A phenylalanine side chain stands out from a strand of the target, a bacterial Peptidase S74 domain-containing protein. Around it lie a second phenylalanine, several aliphatic residues and a scattering of serines. The binder is a helical miniprotein of 85 residues. All structures and outcomes here are computed, and none has been tested by experiment.

Target sequence: MLSVGDFGVGSVLQNKPTDASSSFISDADGNTLWAPANGCGFQSSYTGQRIAQLWITSGSAVFSRFLTTTDPQTPKSSVPWAQLQSAGTSDINFKEVTGELDLKESLSNIEAMDFKTFYYLTDEEKTIRRGVVAQELEKIDPQYVHSAKESGKMTLDLNPLVLDALAAIKALAIRVRTLEGETKAAAPASSAG

Starting binder sequence: SKLRDELMQMAAESAAKAEQADSPAERAMYAGATPMLRAFAGYVQPQLDEGADEEQVYQLGQMLLEMMQASMGFMKEQIEEAKKQ

Predicted structure:
């Protein structure tokens, strides 16, 4: 139905949310204060004061947010939306490029990580898990972690971790190609003599 | 891709359910789901075209679908509760 008007697939979908009821929602005002941009989506509430919202814009960008209020139109300046998985969201028109990622630094960061096994103290089964210690990752690069001020718990941010892991792989691939070229250049033209 | 085709087929099925719906609220629910499923298809296909990991893109599409279906579950409960009034 994306072919029928922007996001007004059927006029019934012009539906700004007025309460926490679960529903499909939409906004086409052109200069919305609460939604990320013109588009449509849906919301759900499990307590009347906790509202999960998911939104797709006319450009197929997907956003979500979580509200802890009873106002589903809470301004986006008060509770911002987070863009979910943005393949092709590398659009330069939405970002200011400041430089290239240093692949060697990414590789060095990955090499500095200690991978550990552990079990949670509250787990009666003592199931062994793999992981890293967030406090150690923070020392390597603070972008790898989030510190929750209210709880004091540290958690990982997987996005920069995955990107740095991919950059490290690319750095290794470049080094392998260089070594393969050096090996060919050092080899005699014919080993048989 | 197969994932995109599956999402588009789900959208067609949702559109058909909206046409056969018993109530205005049920019709609105399925009519709302239709463009969302098409939008999900338009979201996942470019990632596959750019060489993203197919399993990872499939899992992402499944997560979006499950979130929408959970919301539709709550909508169905609201529809059934409204019929009792």
């Amino acid at each position: 139905m994306l072919s029928v008007g922007d996001f007004g697939v059927g006029s019934v979908l012009q539906n700004k949310p007025t309460d926490a009821s679960s529903s499909f929602i939409s906004d086409a005002d052109g200069n919305t204060l609460w939604a990320p941009a013109n588009g449509c989506g849906f919301q759900s509430s499990y307590t009347g004061q906790r509202i999960a919202q998911l939104w797709i814009t006319s450009g197929s960008a997907v956003f979500s947010r979580f509200l802890t209020t009873t106002d589903p139109q809470t301004p986006k300046s008060s509770v911002p939306w987070a863009q979910l998985q943005s393949a092709g969201t590398s659009d330069i028109n939405f970002k200011e490029v400041t430089g290239e990622l240093d692949l060697k630094e990414s590789l060095s960061n990955i090499e500095a990580m200690d991978f550990k096994t552990f079990y949670y103290l509250t787990d009666e089964e003592k199931t062994i898990r793999r992981g890293v210690v967030a406090q150690e990752l923070e020392k390597i690069d603070p972008q790898y972690v989030h510190s929750a001020k209210e709880s004091g718990k540290m958690t990982l941010d997987l996005n920069p971790l995955v990107l740095d892991a991919l950059a490290a792989i690319k750095a290794l691939a470049i080094r392998v190609r260089t070594l393969e070229g050096e090996t060919k250049a050092a080899a005699p033209a014919s080993s048989a003599g | 891709s197969k994932l995109r085709d599956e999402l588009m087929q789900m959208a067609a099925e949702s559109a058909a359910k909206a046409e056969q719906a018993d109530s205005p609220a049920e019709r609105a629910m399925y009519a709302g789901a239709t463009p969302m499923l098409r939008a999900f298809a338009g979201y996942v296909q470019p990632q596959l075209d750019e060489g993203a990991d197919e399993e990872q893109v499939y899992q992402l599409g499944q997560m979006l679908l499950e979130m929408m279906q959970a919301s539709m579950g709550f909508m169905k409960e609201q529809i059934e509760e409204a019929k009792k009034q």

Each variant makes one mutation in the binder and is compared with its parent, the best design so far.

## Variant 1: F74->L

F74, in helix 3, becomes leucine. Its original contacts are unknown, because the starting design cannot be placed reliably on the target. Owing to F74->L, the complex is predicted to strengthen. L74 rests against target S44 and Y46, where a smaller hydrophobic side chain may fit more easily than a ring. The mutation is carried forward.

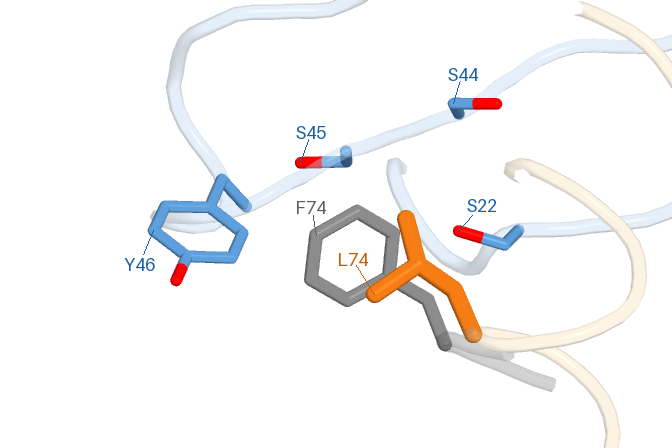
F74->L near target S44 and Y46, with the old side chain gray, the new one orange and target residues blue. Dashes in these pictures mark polar contacts in a single prediction; the text counts only contacts that most of the models share.

## Variant 2: A39->K

A39, in helix 2, lies against target I56. Under A39->K, predicted binding is far worse, and no dependable arrangement of the complex emerges. A long, charged side chain probably suits this hydrophobic contact much less than a methyl group does. Alanine stays.

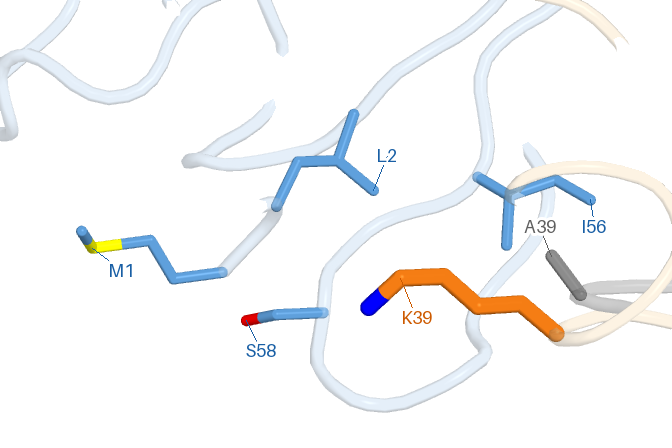
A39->K laid onto the earlier design's pose, near target I56 and S58.

## Variant 3: Q47->T

Q47, in helix 2, touches target S86 and hydrogen-bonds to the backbone of target A87. Here Q47->T sharply lowers predicted binding. The binder's placement becomes uncertain, perhaps because threonine is too short to reach that loop and less comfortable in a helix. Glutamine is kept.

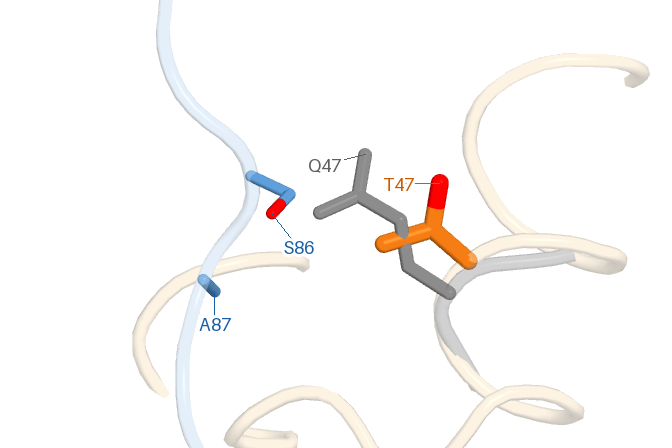
Q47->T superimposed on the earlier pose, beside target S86 and A87.

## Variant 4: Q78->A

Q78, in helix 3, leans on target S22 and hydrogen-bonds to its backbone. In the prediction, Q78->A seems to hurt binding badly, leaving no well-defined complex. Alanine has neither the reach nor the amide of glutamine, so the loss of that hydrogen bond is a likely cause. The mutation is dropped.

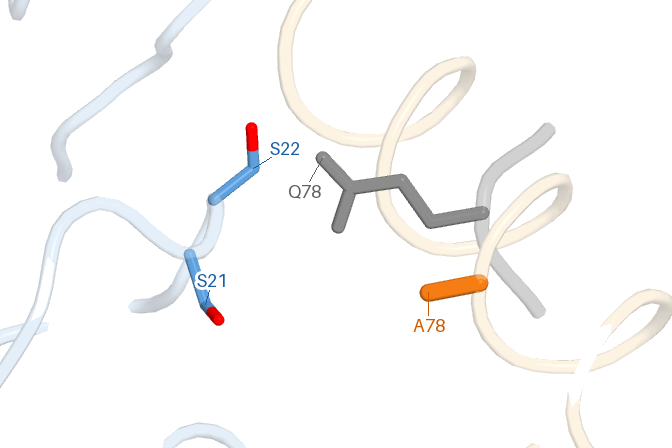
Q78->A beside target S21 and S22.

## Variant 5: Y43->W

Y43, in helix 2, contacts target V62 and L84 and hydrogen-bonds to the backbone of target Q85. The Y43->W variant is predicted to bind the target better.

The binder shifts, and W43 touches only V62. Binder Q47 also loses its links to target S86 and A87, and binder A52 leaves A87. The broader ring may cover the valine better, but the contacts alone do not explain the gain. This becomes the best design so far.

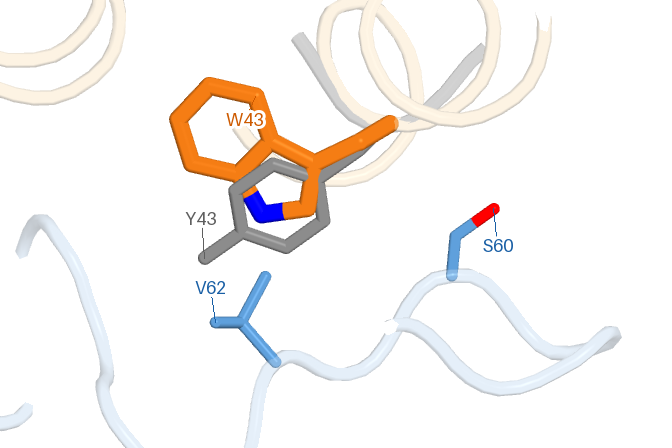
Y43->W near target S60 and V62, with the old binder laid onto the new pose.

## Variant 6: S71->H

S71, in helix 3, sits against target F42 and hydrogen-bonds to target S44 and the backbone of target Q43. Owing to S71->H, the modelled complex weakens greatly and has no reliable geometry. A histidine ring probably cannot reproduce the bonds that a small hydroxyl makes so close to the strand. Serine remains.

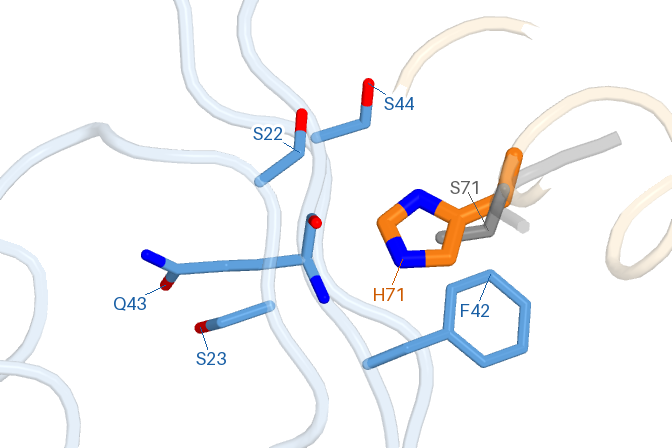
S71->H beside target F42, Q43 and S44.

## Variant 7: M75->S

M75, in helix 3, stretches across target S22, S23 and F24. Under M75->S, binding is expected to be far worse. The binder finds no convincing position, presumably because short, polar serine cannot cover the same surface or reach the aromatic ring. Methionine is retained.

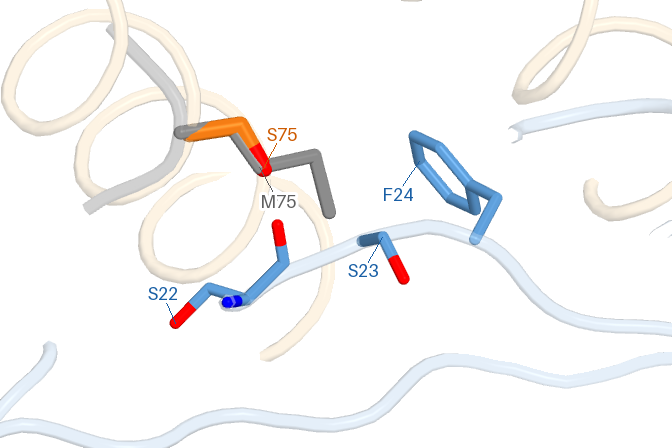
M75->S laid onto the earlier pose, with target S22, S23 and F24.

## Variant 8: L64->I

L64, in helix 3, touches target V62. Here L64->I keeps predicted binding about steady. In a shifted pose, I64 meets target L54 as well as V62, while binder F40 loses L54. One hydrophobic contact appears to be traded for another, and leucine stays.

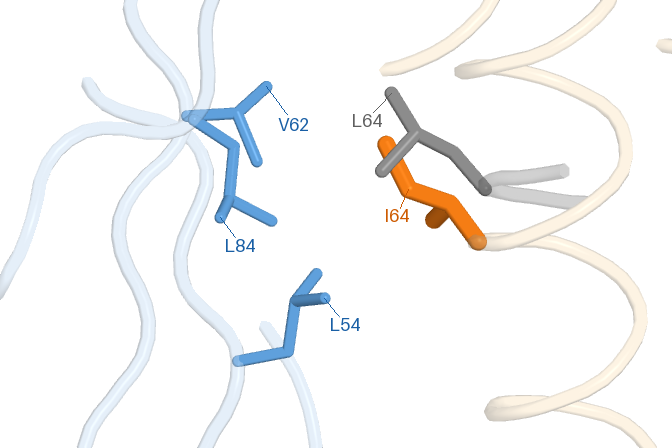
L64->I among target L54, V62 and L84.

## Variant 9: G32->I

G32, in helix 2, only grazes target F24. As modelled, G32->I seems to hurt binding severely, and the binder can no longer be placed with confidence. Glycine may matter for the space it leaves, letting the helix approach where a branched side chain would collide. It is kept.

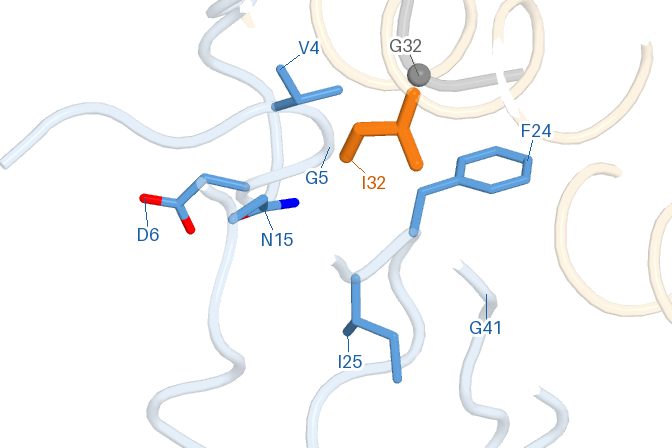
G32->I superimposed on the earlier pose, near target F24, I25 and G41.

## Variant 10: P46->K

P46, in helix 2, rests on target S60. The P46->K variant is expected to bind the target better. The pose shifts, and K46 keeps the S60 contact while adding a hydrogen bond to the backbone of target G59. That bond may account for the gain, and removing a proline may also ease the helix. Lysine joins L74 and W43 in the best design so far.

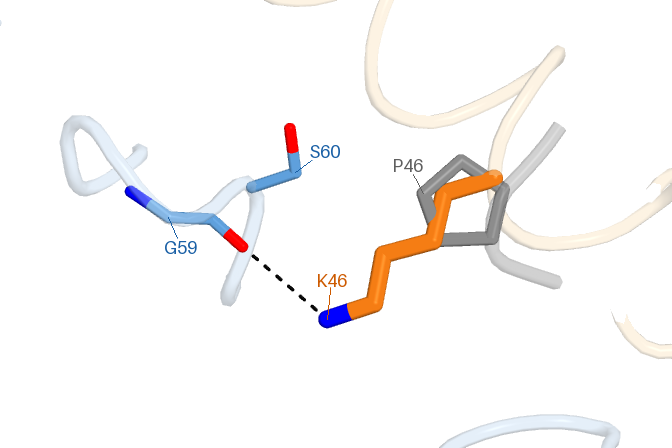
P46->K beside target G59 and S60, with the old binder laid onto the new pose.

## Variant 11: A25->Q

A25, in helix 2, makes no lasting contact with the target. With A25->Q, the complex is predicted to stay much as before. Q25 finds no regular partner either, which probably explains why the added polar group matters so little. Alanine remains.

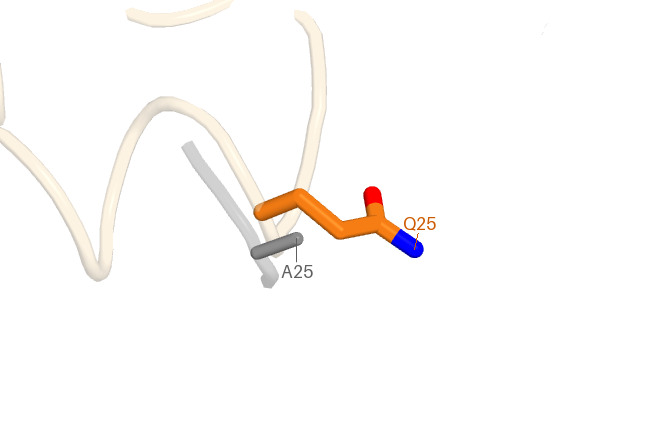
A25->Q, with no target residue near enough to be drawn.

## Variant 12: Q78->M

Q78 now touches target S21 and S22 and still hydrogen-bonds to the S22 backbone. Under Q78->M, computed binding is far worse. The binder moves, and M78 has no persistent contact with the target. Methionine is about as long as glutamine yet fares poorly, as alanine does, which suggests that this loop needs the polar amide. Q78 stays.

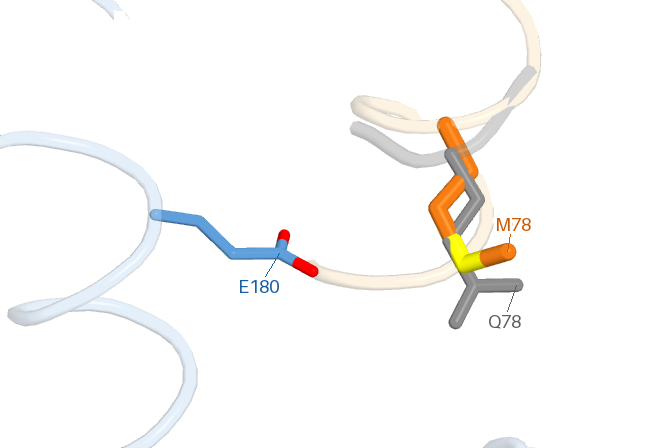
Q78->M with target E180, the old binder being laid onto the new pose.

## Variant 13: A33->M

A33, in helix 2, lies against target F24. Here A33->M lowers predicted binding. M33 touches the same ring and gains no other partner. The contacts offer no clear cause, though the longer side chain may crowd a space that a methyl group already fills. The mutation is set aside.

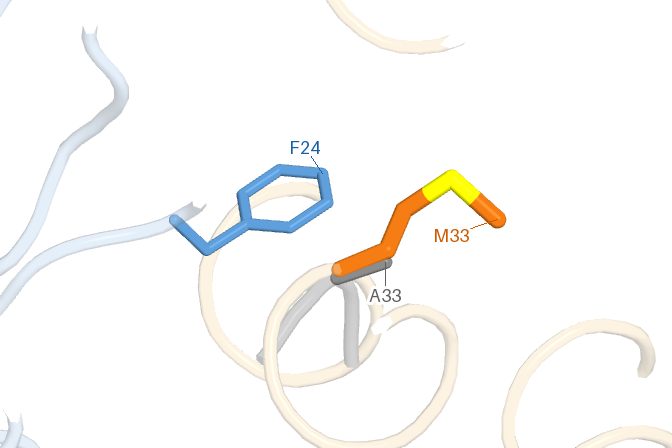
A33->M against target F24.

## Variant 14: S71->P

S71 still contacts target F42 and hydrogen-bonds to target Q43 and S44. By the computed result, S71->P seems to hurt binding greatly.

P71 touches F42 and S44 but forms neither hydrogen bond. Binder M67 loses target F42 and binder Q78 loses its hold on target S22, although binder L60 gains target S86. Proline may distort the helix, but the similar result with histidine points to a need for the small hydroxyl itself. Serine is kept.

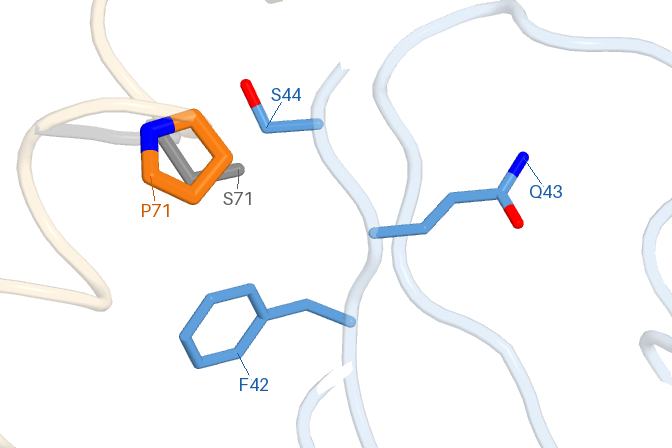
S71->P near target F42, Q43 and S44, with the old binder laid onto the new pose.

## Variant 15: F40->I

F40, in helix 2, contacts target L54 and I56. The F40->I variant is predicted to bind the target better. As the pose shifts, I40 keeps only I56, and binder L64 takes over L54. The smaller side chain may let the two helices settle more snugly on this aliphatic patch. The mutation is carried forward.

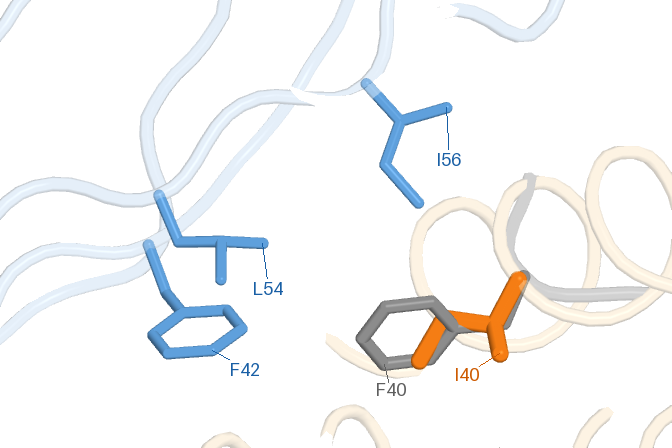
F40->I among target F42, L54 and I56.

## Variant 16: L64->F

L64 now touches both target L54 and V62. With L64->F, the modelled complex holds about as well as before. F64 contacts V62 and reaches target L84 in place of L54, while binder I40 loses target I56. The gains and losses appear to cancel, so leucine remains.

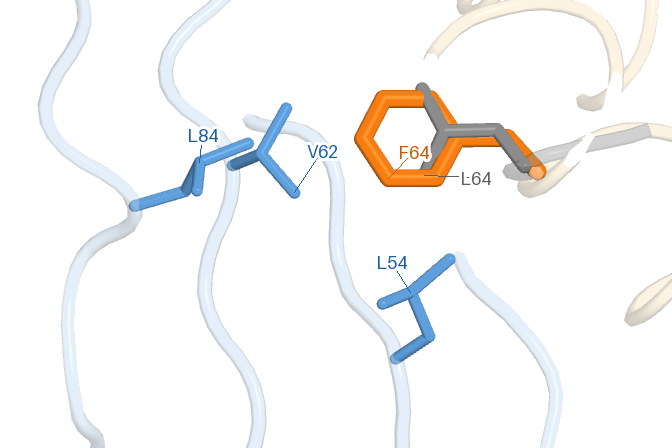
L64->F among target L54, V62 and L84.

## Variant 17: G32->I

G32 still just brushes target F24, now in a binder carrying K46 and I40. Under G32->I, predicted binding is again far worse, with no trustworthy placement. The same result in two backgrounds supports the inference that there is little room here. Glycine stays.

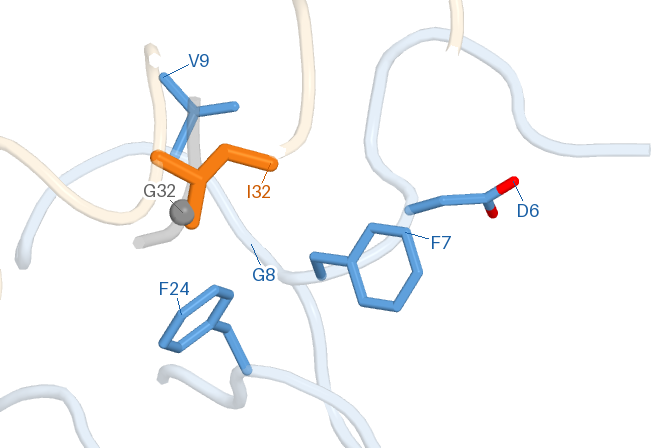
G32->I near target D6, F7, G8, V9 and F24.

## Variant 18: L74->I

L74 rests on target S44. Here L74->I leaves predicted binding about steady. I74 touches target S22 instead, suggesting that either aliphatic side chain can find a partner along this serine-rich edge. Leucine is retained.

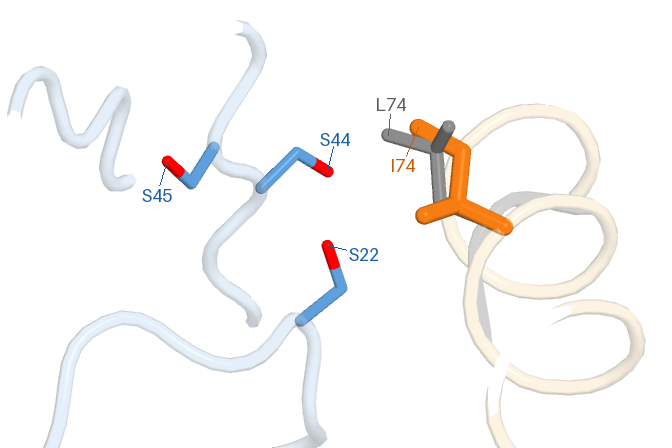
L74->I beside target S22, S44 and S45.

## What the target wants from a binder

The best design overall is variant 15, which combines F74->L, Y43->W, P46->K and F40->I. It is predicted to bind far better than the starting design, and its interface is modelled with confidence.

Final binder sequence: SKLRDELMQMAAESAAKAEQADSPAERAMYAGATPMLRAIAGWVQKQLDEGADEEQVYQLGQMLLEMMQASMGLMKEQIEEAKKQ

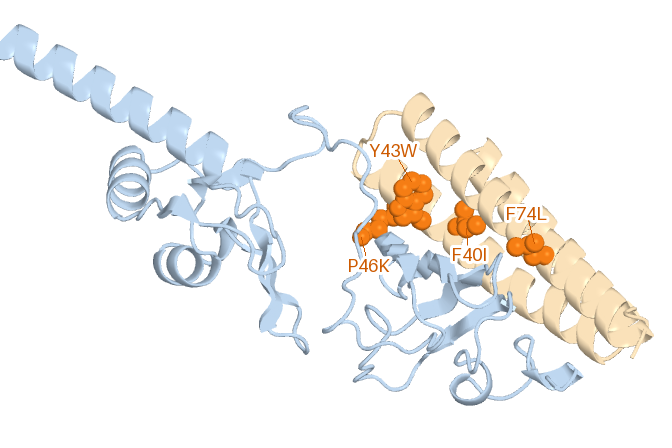
The whole final complex, with the target pale blue, the binder pale orange and the side chains that differ from the start as orange spheres.

The predictions favor a hydrophobic face, built from helices 2 and 3, laid across the target's strands. Binder methionines 36, 67, 68, 72 and 75 gather around target F24 and F42, although only M75 is tested by mutation. Binder A39 and I40 cover target I56, W43 covers target V62, and L64 spans target L54 and V62. The preferred size depends on the position: tryptophan over tyrosine at 43, but an aliphatic side chain over phenylalanine at 40 and 74. Position 64 accepts leucine, isoleucine or phenylalanine about equally.

Beside this face, the predictions favor polar side chains that reach the target's backbone: a small serine at 71 for target Q43, with a further bond to S44, a glutamine at 78 for target S22, and a lysine at 46 for target G59.

They disfavor bulk in place of binder G32 or A33, a long charged residue at 39, a short polar one at 75, and the loss of hydrogen bonding at 71 or 78. Threonine at 47 is also best avoided, at least in the earlier pose, where glutamine reaches the target loop at S86 and A87.